The starting design was an antibody Fv modelled against a bacterial DUF3224 domain-containing protein, where it lay across several β-strands and their adjoining loops. All structures and binding outcomes described here were computed, not measured. Residues are numbered sequentially along each chain.

Target sequence: MEASKGTWGGEHIGLEVTEAGGRVEYDCAHGTIDQTIRTDAGGGFRLRGTHVRERGGPVRKGEPEERHPAVYEGRIEGDTMTLTVRESDTGQPVGTFALTFGRQPRVMKCR

Starting design: VH: DVQLQESGPSLVKPSQTLSLTCSVTGDSIPNPDWSWIRKFPGNRLEYMGYVNFSGSAYYNPSLKSRISITRDTSKNQYYLDLNSVTTEDTATYYCANGFLPYWGQGTLVTVSA VL: DIVLTQSPATLSVTPGNSVSLSCRASQSVGKYLHWYQQKSHESPRLLIKAASTRVSGIPSRFSGSGSGTDFTLSINSVETEDFGMYFCQQDLGINFTFGGGTKLEIK

Computed backbone of the complex, before any changes:
Amino acid sequence: MEASKGTWGGEHIGLEVTEAGGRVEYDCAHGTIDQTIRTDAGGGFRLRGTHVRERGGPVRKGEPEERHPAVYEGRIEGDTMTLTVRESDTGQPVGTFALTFGRQPRVMKCR
Amino acid sequence: DVQLQESGPSLVKPSQTLSLTCSVTGDSIPNPDWSWIRKFPGNRLEYMGYVNFSGSAYYNPSLKSRISITRDTSKNQYYLDLNSVTTEDTATYYCANGFLPYWGQGTLVTVSA
Amino acid sequence: DIVLTQSPATLSVTPGNSVSLSCRASQSVGKYLHWYQQKSHESPRLLIKAASTRVSGIPSRFSGSGSGTDFTLSINSVETEDFGMYFCQQDLGINFTFGGGTKLEIK
């Protein structure tokens, strides 16, 4: 089963689901899901992508974008999604989020 | 340093539930995943499943009707329950942790009458 | 399931010589293929993650290469402590799988 294409929104997170995966926005980060969001029979999924930590304020000269490979784990039940995100190279958790299909994201970017 | 230790019975009768505990000590890894893997006679490894840092569990489909992986974070303990065992479940059972996977020493569980 | 086929099943080598171990996936796993070592009476140890990234503390004589369906673990100048079992493992999706292993033994 594929996740509904379009906007999924929650507190501090927005996910735009497309045919090829998804684009994720957070207050101080963004990311991609680089595989089609297909679930197993229980609604679960585990997918690969990226996570990019954003800095507030001006980008300093010579500082690289802080990009990490990421794992996106979740479960879809009807119009709701629980999404857990982690950087797969560092092991650092990004967070656990609740999203609803069709809900406008509540994201306040750090600049 | 993270150290993992499996504990539980070494002998279980067919049709019973195999229950194992993974105890974790040492340096903490923030919000780790907790996995169970088993090694059959003949060196075949099978990934059984894991519980992630938010408490959600994901299982090998071949075991889904029989397996439960749970945690008690206040005790730094993680649990495997495997129902309705047969002699085919005889294996060395390992717990493992996180993105820098550390494995426990393993515990041999024999299923026989 | 994604089946991982390791070859050879057993590899006999004189210490000091170099070897290559093969892992082939039944469908593409991208770079999400990992290599473990299990010495006698020890737990498995992660050597190489994501096809080619050596884990901190692993000797430089170990290296990994490949992507998609064909992967190789190379050991340059095998040492006596290297004998044991070697497994590949993929974690592309939810259902992780292991290869059948290659036993590295003294010739």
């Amino acid at each position: 089963m594929e996740a509904s294409k379009g906007t999924w929104g929650g507190e501090h997170i927005g996910l735009e689901v497309t045919e090829a995966g998804g684009r994720v926005e957070y207050d101080c980060a963004h990311g991609t899901i680089d595989q089609t969001i297909r679930t197993d029979a229980g609604g679960g999924f585990r997918l690969r992508g990226t996570h990019v930590r954003e800095r507030g304020g001006p980008v300093r000269k010579g500082e690289p974008e802080e990009r990490h490979p990421a794992v996106y784990e979740g479960r879809i039940e009807g119009d709701t999604m629980t999404l857990t995100v982690r950087e797969s190279d560092t092991g650092q958790p990004v967070g656990t989020f609740a999203l609803t299909f069709g809900r406008q994201p509540r994201v306040m970017k750090c600049r | 340093d993270v150290q993992l230790q499996e504990s539980g019975p070494s002998l279980v009768k067919p049709s019973q539930t195999l229950s194992l505990t993974c105890s974790v000590t040492g340096d903490s890894i923030p919000n780790p995943d907790w996995s169970w893997i088993r090694k059959f006679p003949g060196n075949r490894l099978e990934y059984m499943g894991y519980v992630n840092f938010s408490g959600s569990a994901y299982y090998n489909p071949s075991l889904k009707s029989r397996i439960s992986i749970t945690r008690d974070t206040s005790k730094n303990q993680y649990y495997l329950d495997l129902n309705s065992v047969t002699t085919e479940d005889t294996a060395t059972y390992y717990c493992a942790n996180g993105f820098l996977p550390y494995w426990g020493q393993g515990t041999l569980v024999t299923v026989s009458a | 399931d994604i089946v991982l086929t390791q070859s050879p099943a057993t590899l006999s080598v004189t210490p000091g010589n170099s070897v290559s171990l093969s892992c082939r996936a039944s469908q593409s796993v991208g770079k999400y293929l990992h290599w473990y070592q299990q010495k006698s009476h020890e737990s498995p140890r992660l050597l190489i993650k994501a096809a080619s990234t050596r884990v901190s503390g692993i000797p430089s004589r170990f290296s990994g290469s490949g992507s998609g369906t064909d992967f190789t673990l190379s050991i340059n100048s095998v040492e006596t402590e290297d004998f044991g079992m070697y497994f590949c493992q993929q974690d592309l999706g939810i259902n992780f799988t292991f290869g059948g292993g290659t036993k590295l033994e003294i010739k």

The light chain gathered around target Arg46 and Arg48. Light-chain Asp91 formed salt bridges and backbone hydrogen bonds with both, while light-chain Tyr32 lay against Arg48, Phe96 against Arg46, and Ile94 across target Gly44, Phe45 and Arg46. Heavy-chain Tyr50 and Asn52 hydrogen-bonded to target Glu73, and heavy-chain Asp33, also close to that acid, formed a salt bridge with target Arg86. Heavy-chain Phe53 covered a patch made by target Thr84, Arg86, Pro93 and Gly95. Each candidate was built on, and compared with, the best design at that point, termed the template.

## Light-chain positions 92 and 94

The model indicated that light-chain Leu92Ala + Ile94Asp greatly weakened the interface. Leu92 had only grazed the target, whereas Ile94 had rested on target Gly44, Phe45 and Arg46. The candidate could not be placed reliably. Putting a carboxylate where a hydrocarbon had been packed was a plausible cause, although the changes were not separated.

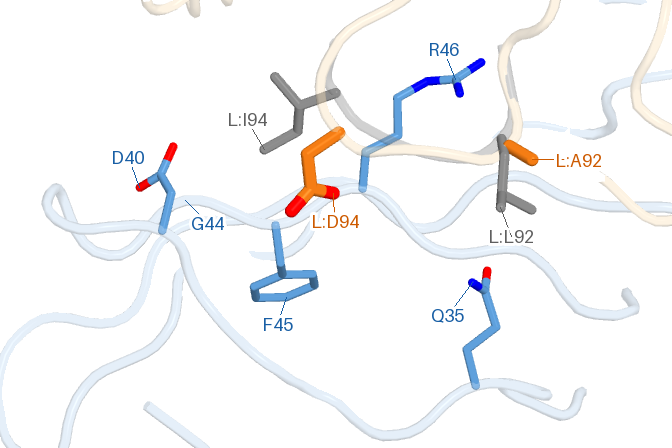
Light-chain Leu92Ala + Ile94Asp laid onto the template's pose near target Gln35, Gly44, Phe45 and Arg46, with old side chains gray, new ones orange and target residues blue. In every panel, a dashed line is a polar contact in that particular model; the description keeps to bonds found in a majority of the models.

## Heavy-chain position 30

With heavy-chain Pro30Leu in place, predicted binding fell. The proline had made only marginal contact with target Gly91 and Pro93, and no dependable pose emerged with leucine. Contacts did not explain the loss, but proline's restricted backbone may have helped to shape CDR-H1.

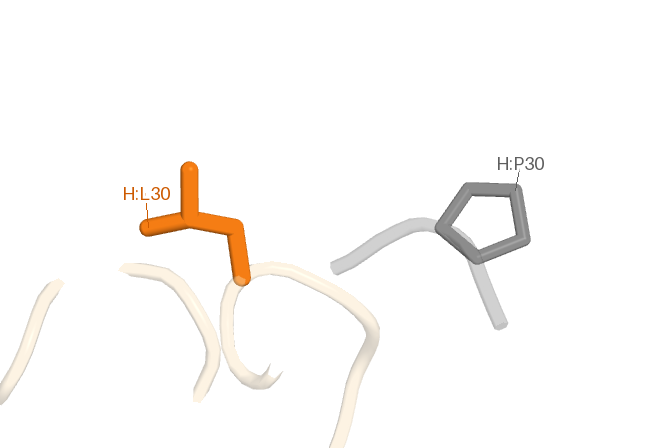
Heavy-chain Pro30Leu laid onto the template's pose, with no target residue near enough to be drawn.

## Heavy-chain position 99 and light-chain position 92

When heavy-chain Phe99Ser + light-chain Leu92Val was tried, modelled binding dropped sharply and the pose became uncertain. Phe99 had leaned on target Arg86, offering a broad surface that serine lacks. Since Leu92 scarcely reached the target, the missing ring seemed the likelier cause, though neither change was tested alone.

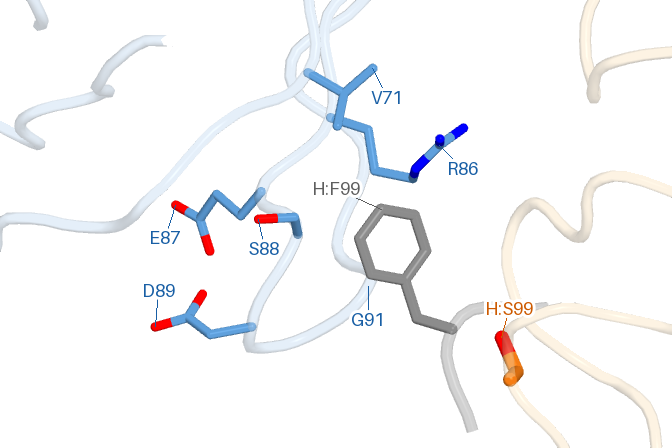
Heavy-chain Phe99Ser beside target Arg86, Glu87, Ser88 and Asp89.

## Heavy-chain position 53

According to the model, heavy-chain Phe53Trp left the interface about as strong as before. Tryptophan kept the contacts with target Thr84, Pro93 and Gly95 but lost the one with Arg86. The patch apparently accommodated a larger ring without net benefit in this setting, and the template was retained.

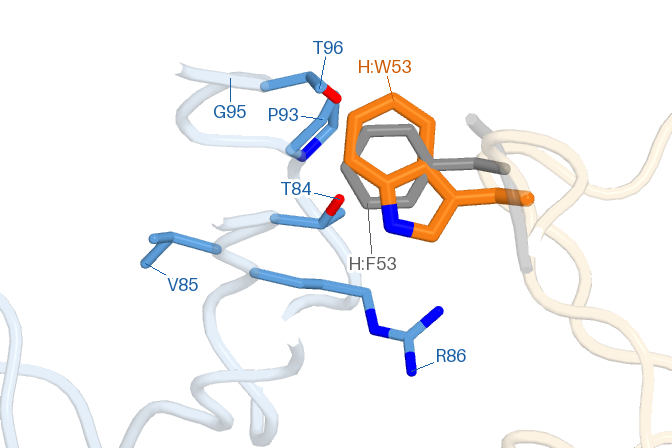
Heavy-chain Phe53Trp among target Thr84, Arg86, Pro93 and Gly95.

## Light-chain positions 92 and 93

With light-chain Leu92Gly + Gly93Asn, computed binding declined. Gly93 had made a backbone hydrogen bond to target Arg46, whose fate could not be read from the uncertain new pose. Because glycine permits backbone angles that other residues disfavor, shifting it by one position may have reshaped CDR-L3.

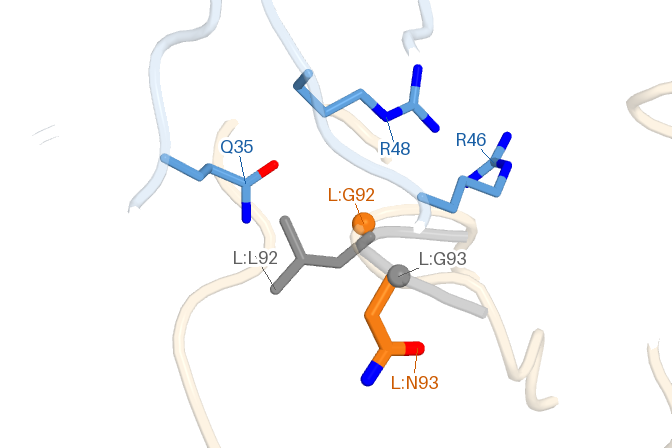
Light-chain Leu92Gly + Gly93Asn superimposed on the template's pose near target Gln35, Arg46 and Arg48.

## Light-chain position 32

Light-chain Tyr32Ser was tried, and binding dropped in the model. The tyrosine had lain against target Arg48, a pairing in which an aromatic ring can supply both packing and cation–π attraction. Serine was probably too short to substitute, although no reliable structure was available to confirm this.

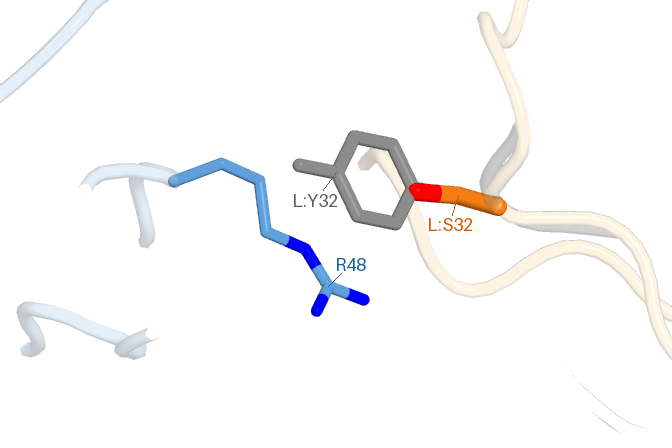
Light-chain Tyr32Ser laid onto the template's pose beside target Arg48.

## Heavy-chain position 58 and light-chain position 91

The model indicated that heavy-chain Tyr58Phe + light-chain Asp91Glu strengthened the interface, and this candidate became the template. Tyr58 had hydrogen-bonded to the backbone of target Gly74; phenylalanine, lacking the hydroxyl, settled against target Glu73 instead. Glu91 preserved the salt bridges and backbone hydrogen bonds with target Arg46 and Arg48 and added packing against Arg46, plausibly through its extra methylene.

Elsewhere, heavy-chain Pro32 met target Arg86 and Gly91, and heavy-chain Tyr50 gained a hydrogen bond to target Arg46, while heavy-chain Ala57 lost its backbone hydrogen bond to target Arg75. The improvement could not be assigned to either change alone.

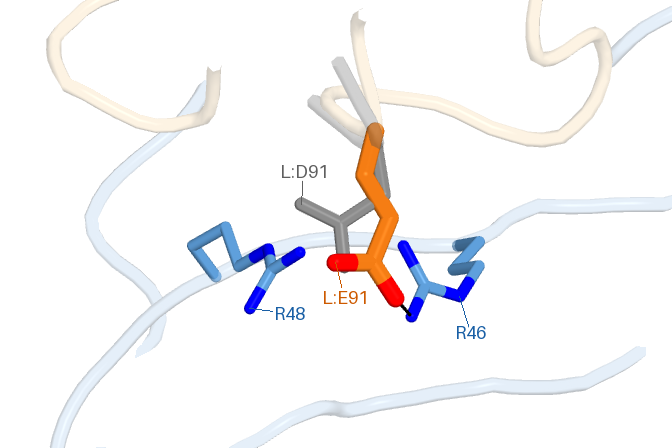
Light-chain Asp91Glu with target Arg46 and Arg48.

## Heavy-chain position 52

With heavy-chain Asn52Asp in place, predicted binding fell steeply, and no trustworthy pose remained. Asparagine had hydrogen-bonded to target Glu73. Aspartate is nearly the same shape but replaces the amide donor with a negative charge, which probably turned an attraction into a repulsion.

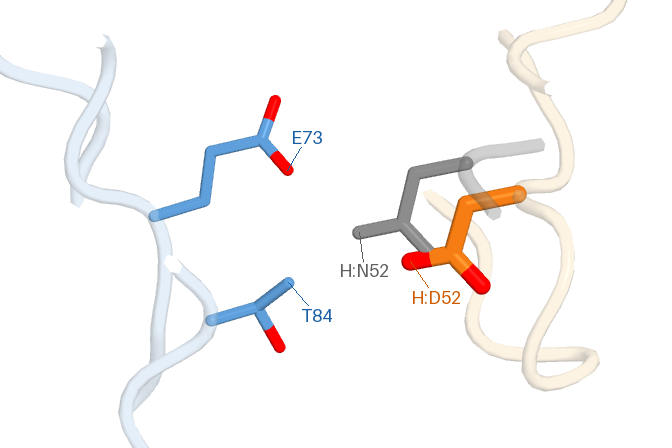
Heavy-chain Asn52Asp superimposed on the template's pose near target Glu73 and Thr84.

## Heavy-chain position 33

When heavy-chain Asp33Glu was tried, modelled binding dropped by a wide margin, leaving the complex poorly defined. Asp33 had paired with target Arg86 while sitting near target Glu73. The longer acid may have spoiled the salt bridge or approached the like charge too closely, so conserving charge was not enough.

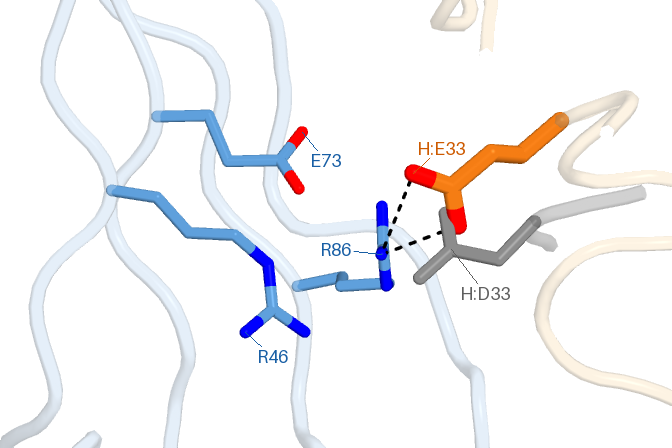
Heavy-chain Asp33Glu with target Arg46, Glu73 and Arg86.

## Heavy-chain position 56

Heavy-chain Ser56Leu was predicted to strengthen the interface and was carried into the template. Serine had made no consistent contact, whereas leucine reached target Gly74. Glycine leaves the backbone of a strand accessible, and a larger nonpolar side chain plausibly benefited from covering it. Heavy-chain Asn52 also gained a hydrogen bond to target Thr84, and heavy-chain Lys64 no longer lay near the like charge of target Arg75, although heavy-chain Phe99 lost contact with target Asp89.

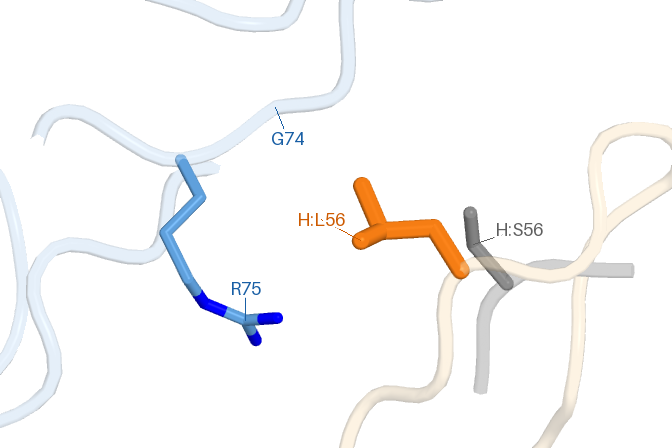
Heavy-chain Ser56Leu beside target Gly74 and Arg75.

## Light-chain position 94

With light-chain Ile94Arg, computed binding fell. Arginine formed a salt bridge with target Asp40 and still touched Arg46, but it gave up target Gly44 and Phe45 and came near the positive charge of target Arg75. The new ion pair apparently did not repay those costs. Together with the earlier aspartate-containing candidate, this suggested a preference for nonpolar packing over either charge.

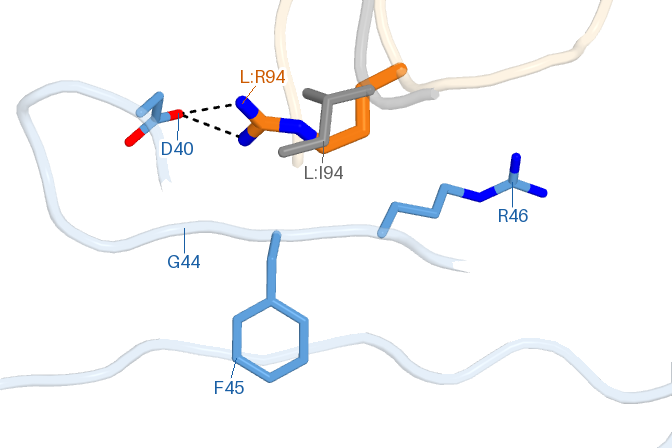
Light-chain Ile94Arg with target Asp40, Gly44, Phe45 and Arg46.

## Heavy-chain positions 53 and 54

Heavy-chain Phe53Tyr + Ser54Lys was tried, and predicted binding dropped severely. In the template, Phe53 contacted target Thr84, Val85, Pro93 and Gly95, and Ser54 sat against target Thr96. The candidate had no well-determined pose. Either a buried hydroxyl or a long, charged chain in a small site could have been responsible.

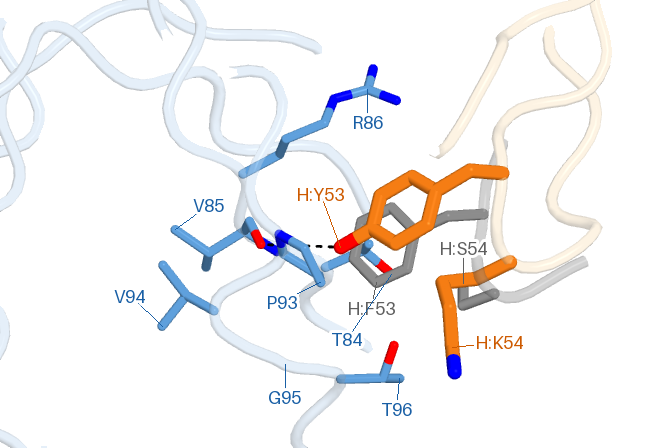
Heavy-chain Phe53Tyr + Ser54Lys near target Thr84, Val85, Pro93, Gly95 and Thr96.

## Heavy-chain position 58

According to the model, heavy-chain Phe58Glu greatly weakened the interface, and the Fv could not be positioned with confidence. The ring had rested against target Glu73. Glutamate presumably both removed that packing and set one carboxylate beside another.

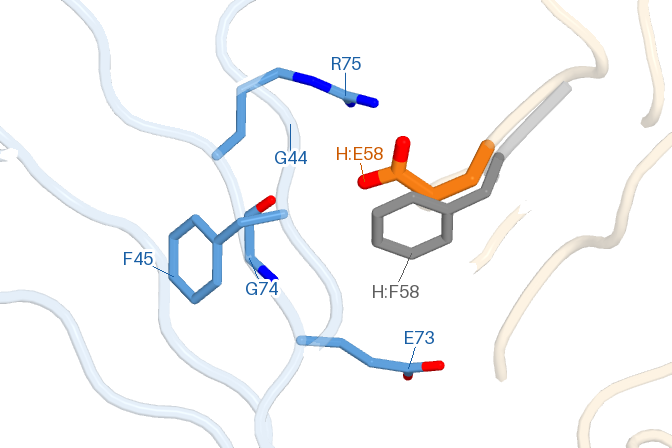
Heavy-chain Phe58Glu laid onto the template's pose near target Glu73, Gly74 and Arg75.

## Heavy-chain position 56 revisited

With heavy-chain Leu56Ala in place, expected binding declined. The contact with target Gly74 disappeared, and renewed contact between heavy-chain Phe99 and target Asp89 did not compensate. Alanine, like serine, made no steady contact, suggesting that leucine's advantage depended on reach as well as nonpolar character.

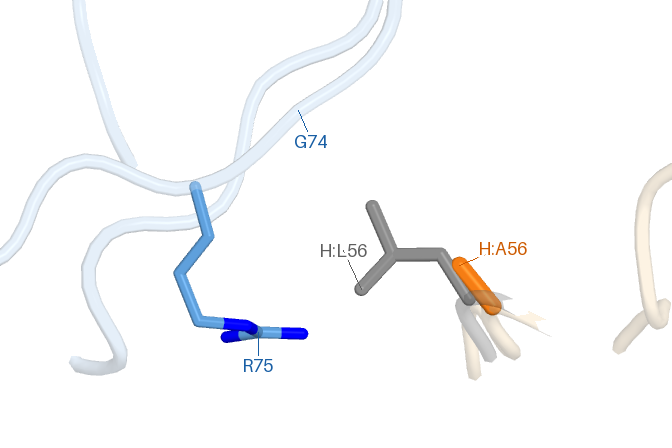
Heavy-chain Leu56Ala beside target Gly74 and Arg75.

## Heavy-chain position 53 revisited

When heavy-chain Phe53Trp was tried on the current template, modelled binding rose greatly, and the change was kept. Tryptophan retained target Thr84, Pro93 and Gly95 and exchanged Val85 for Arg86, the residue it had missed earlier. Heavy-chain Asn31 gained a backbone hydrogen bond to target Arg86 and contact with Pro93, heavy-chain Ser54 met target Thr84, and heavy-chain Asp33 was no longer close to target Glu73. Heavy-chain Tyr50 lost its hydrogen bond to target Arg46, and heavy-chain Phe99 its contact with target Thr90.

The same change had been neutral in the starting design, so the intervening changes probably allowed the indole to seat differently.

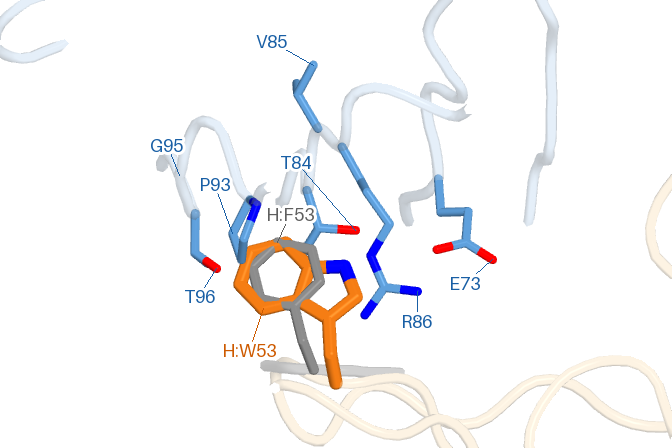
Heavy-chain Phe53Trp among target Thr84, Val85, Arg86, Pro93 and Gly95.

## The resulting design

The best design combined heavy-chain Phe53Trp + Ser56Leu + Tyr58Phe with light-chain Asp91Glu. Its interface was modelled with confidence, and it was predicted to bind far better than the starting design.

Final design: VH: DVQLQESGPSLVKPSQTLSLTCSVTGDSIPNPDWSWIRKFPGNRLEYMGYVNWSGLAFYNPSLKSRISITRDTSKNQYYLDLNSVTTEDTATYYCANGFLPYWGQGTLVTVSA VL: DIVLTQSPATLSVTPGNSVSLSCRASQSVGKYLHWYQQKSHESPRLLIKAASTRVSGIPSRFSGSGSGTDFTLSINSVETEDFGMYFCQQELGINFTFGGGTKLEIK

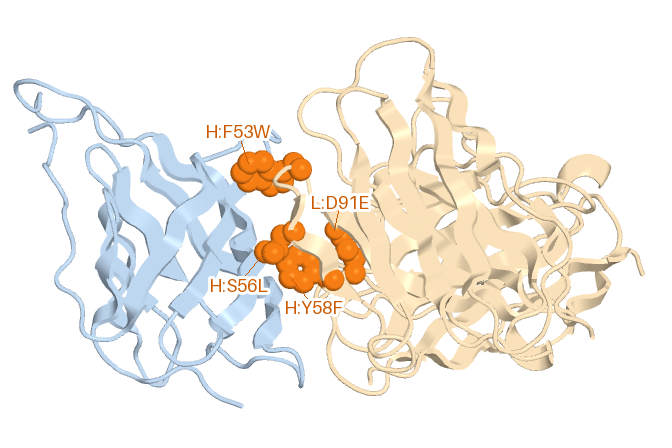
The final complex, with the target pale blue, the binder pale orange and the side chains that differ from the start shown as orange spheres.

The predictions favored a binder that met the target's arginines with acids and aromatic rings. Light-chain Glu91, Tyr32 and Phe96 served target Arg46 and Arg48, while target Arg86 was best paired with the shorter acid, aspartate, at heavy-chain position 33. Target Glu73 was suited by neutral partners: hydrogen-bond donors at heavy-chain positions 50 and 52 and a ring at 58. Elsewhere the model preferred substantial nonpolar side chains, namely heavy-chain Trp53 by target Pro93 once the other changes were present, heavy-chain Leu56 over target Gly74, and light-chain Ile94 over target Gly44 and Phe45.

The predictions disfavored new acids near target Glu73, charge at light-chain position 94, and small side chains at light-chain position 32 or heavy-chain position 56. They also supported keeping heavy-chain Pro30 and, more tentatively because these were changed only in pairs, heavy-chain Ser54 and Phe99 and light-chain Leu92 and Gly93.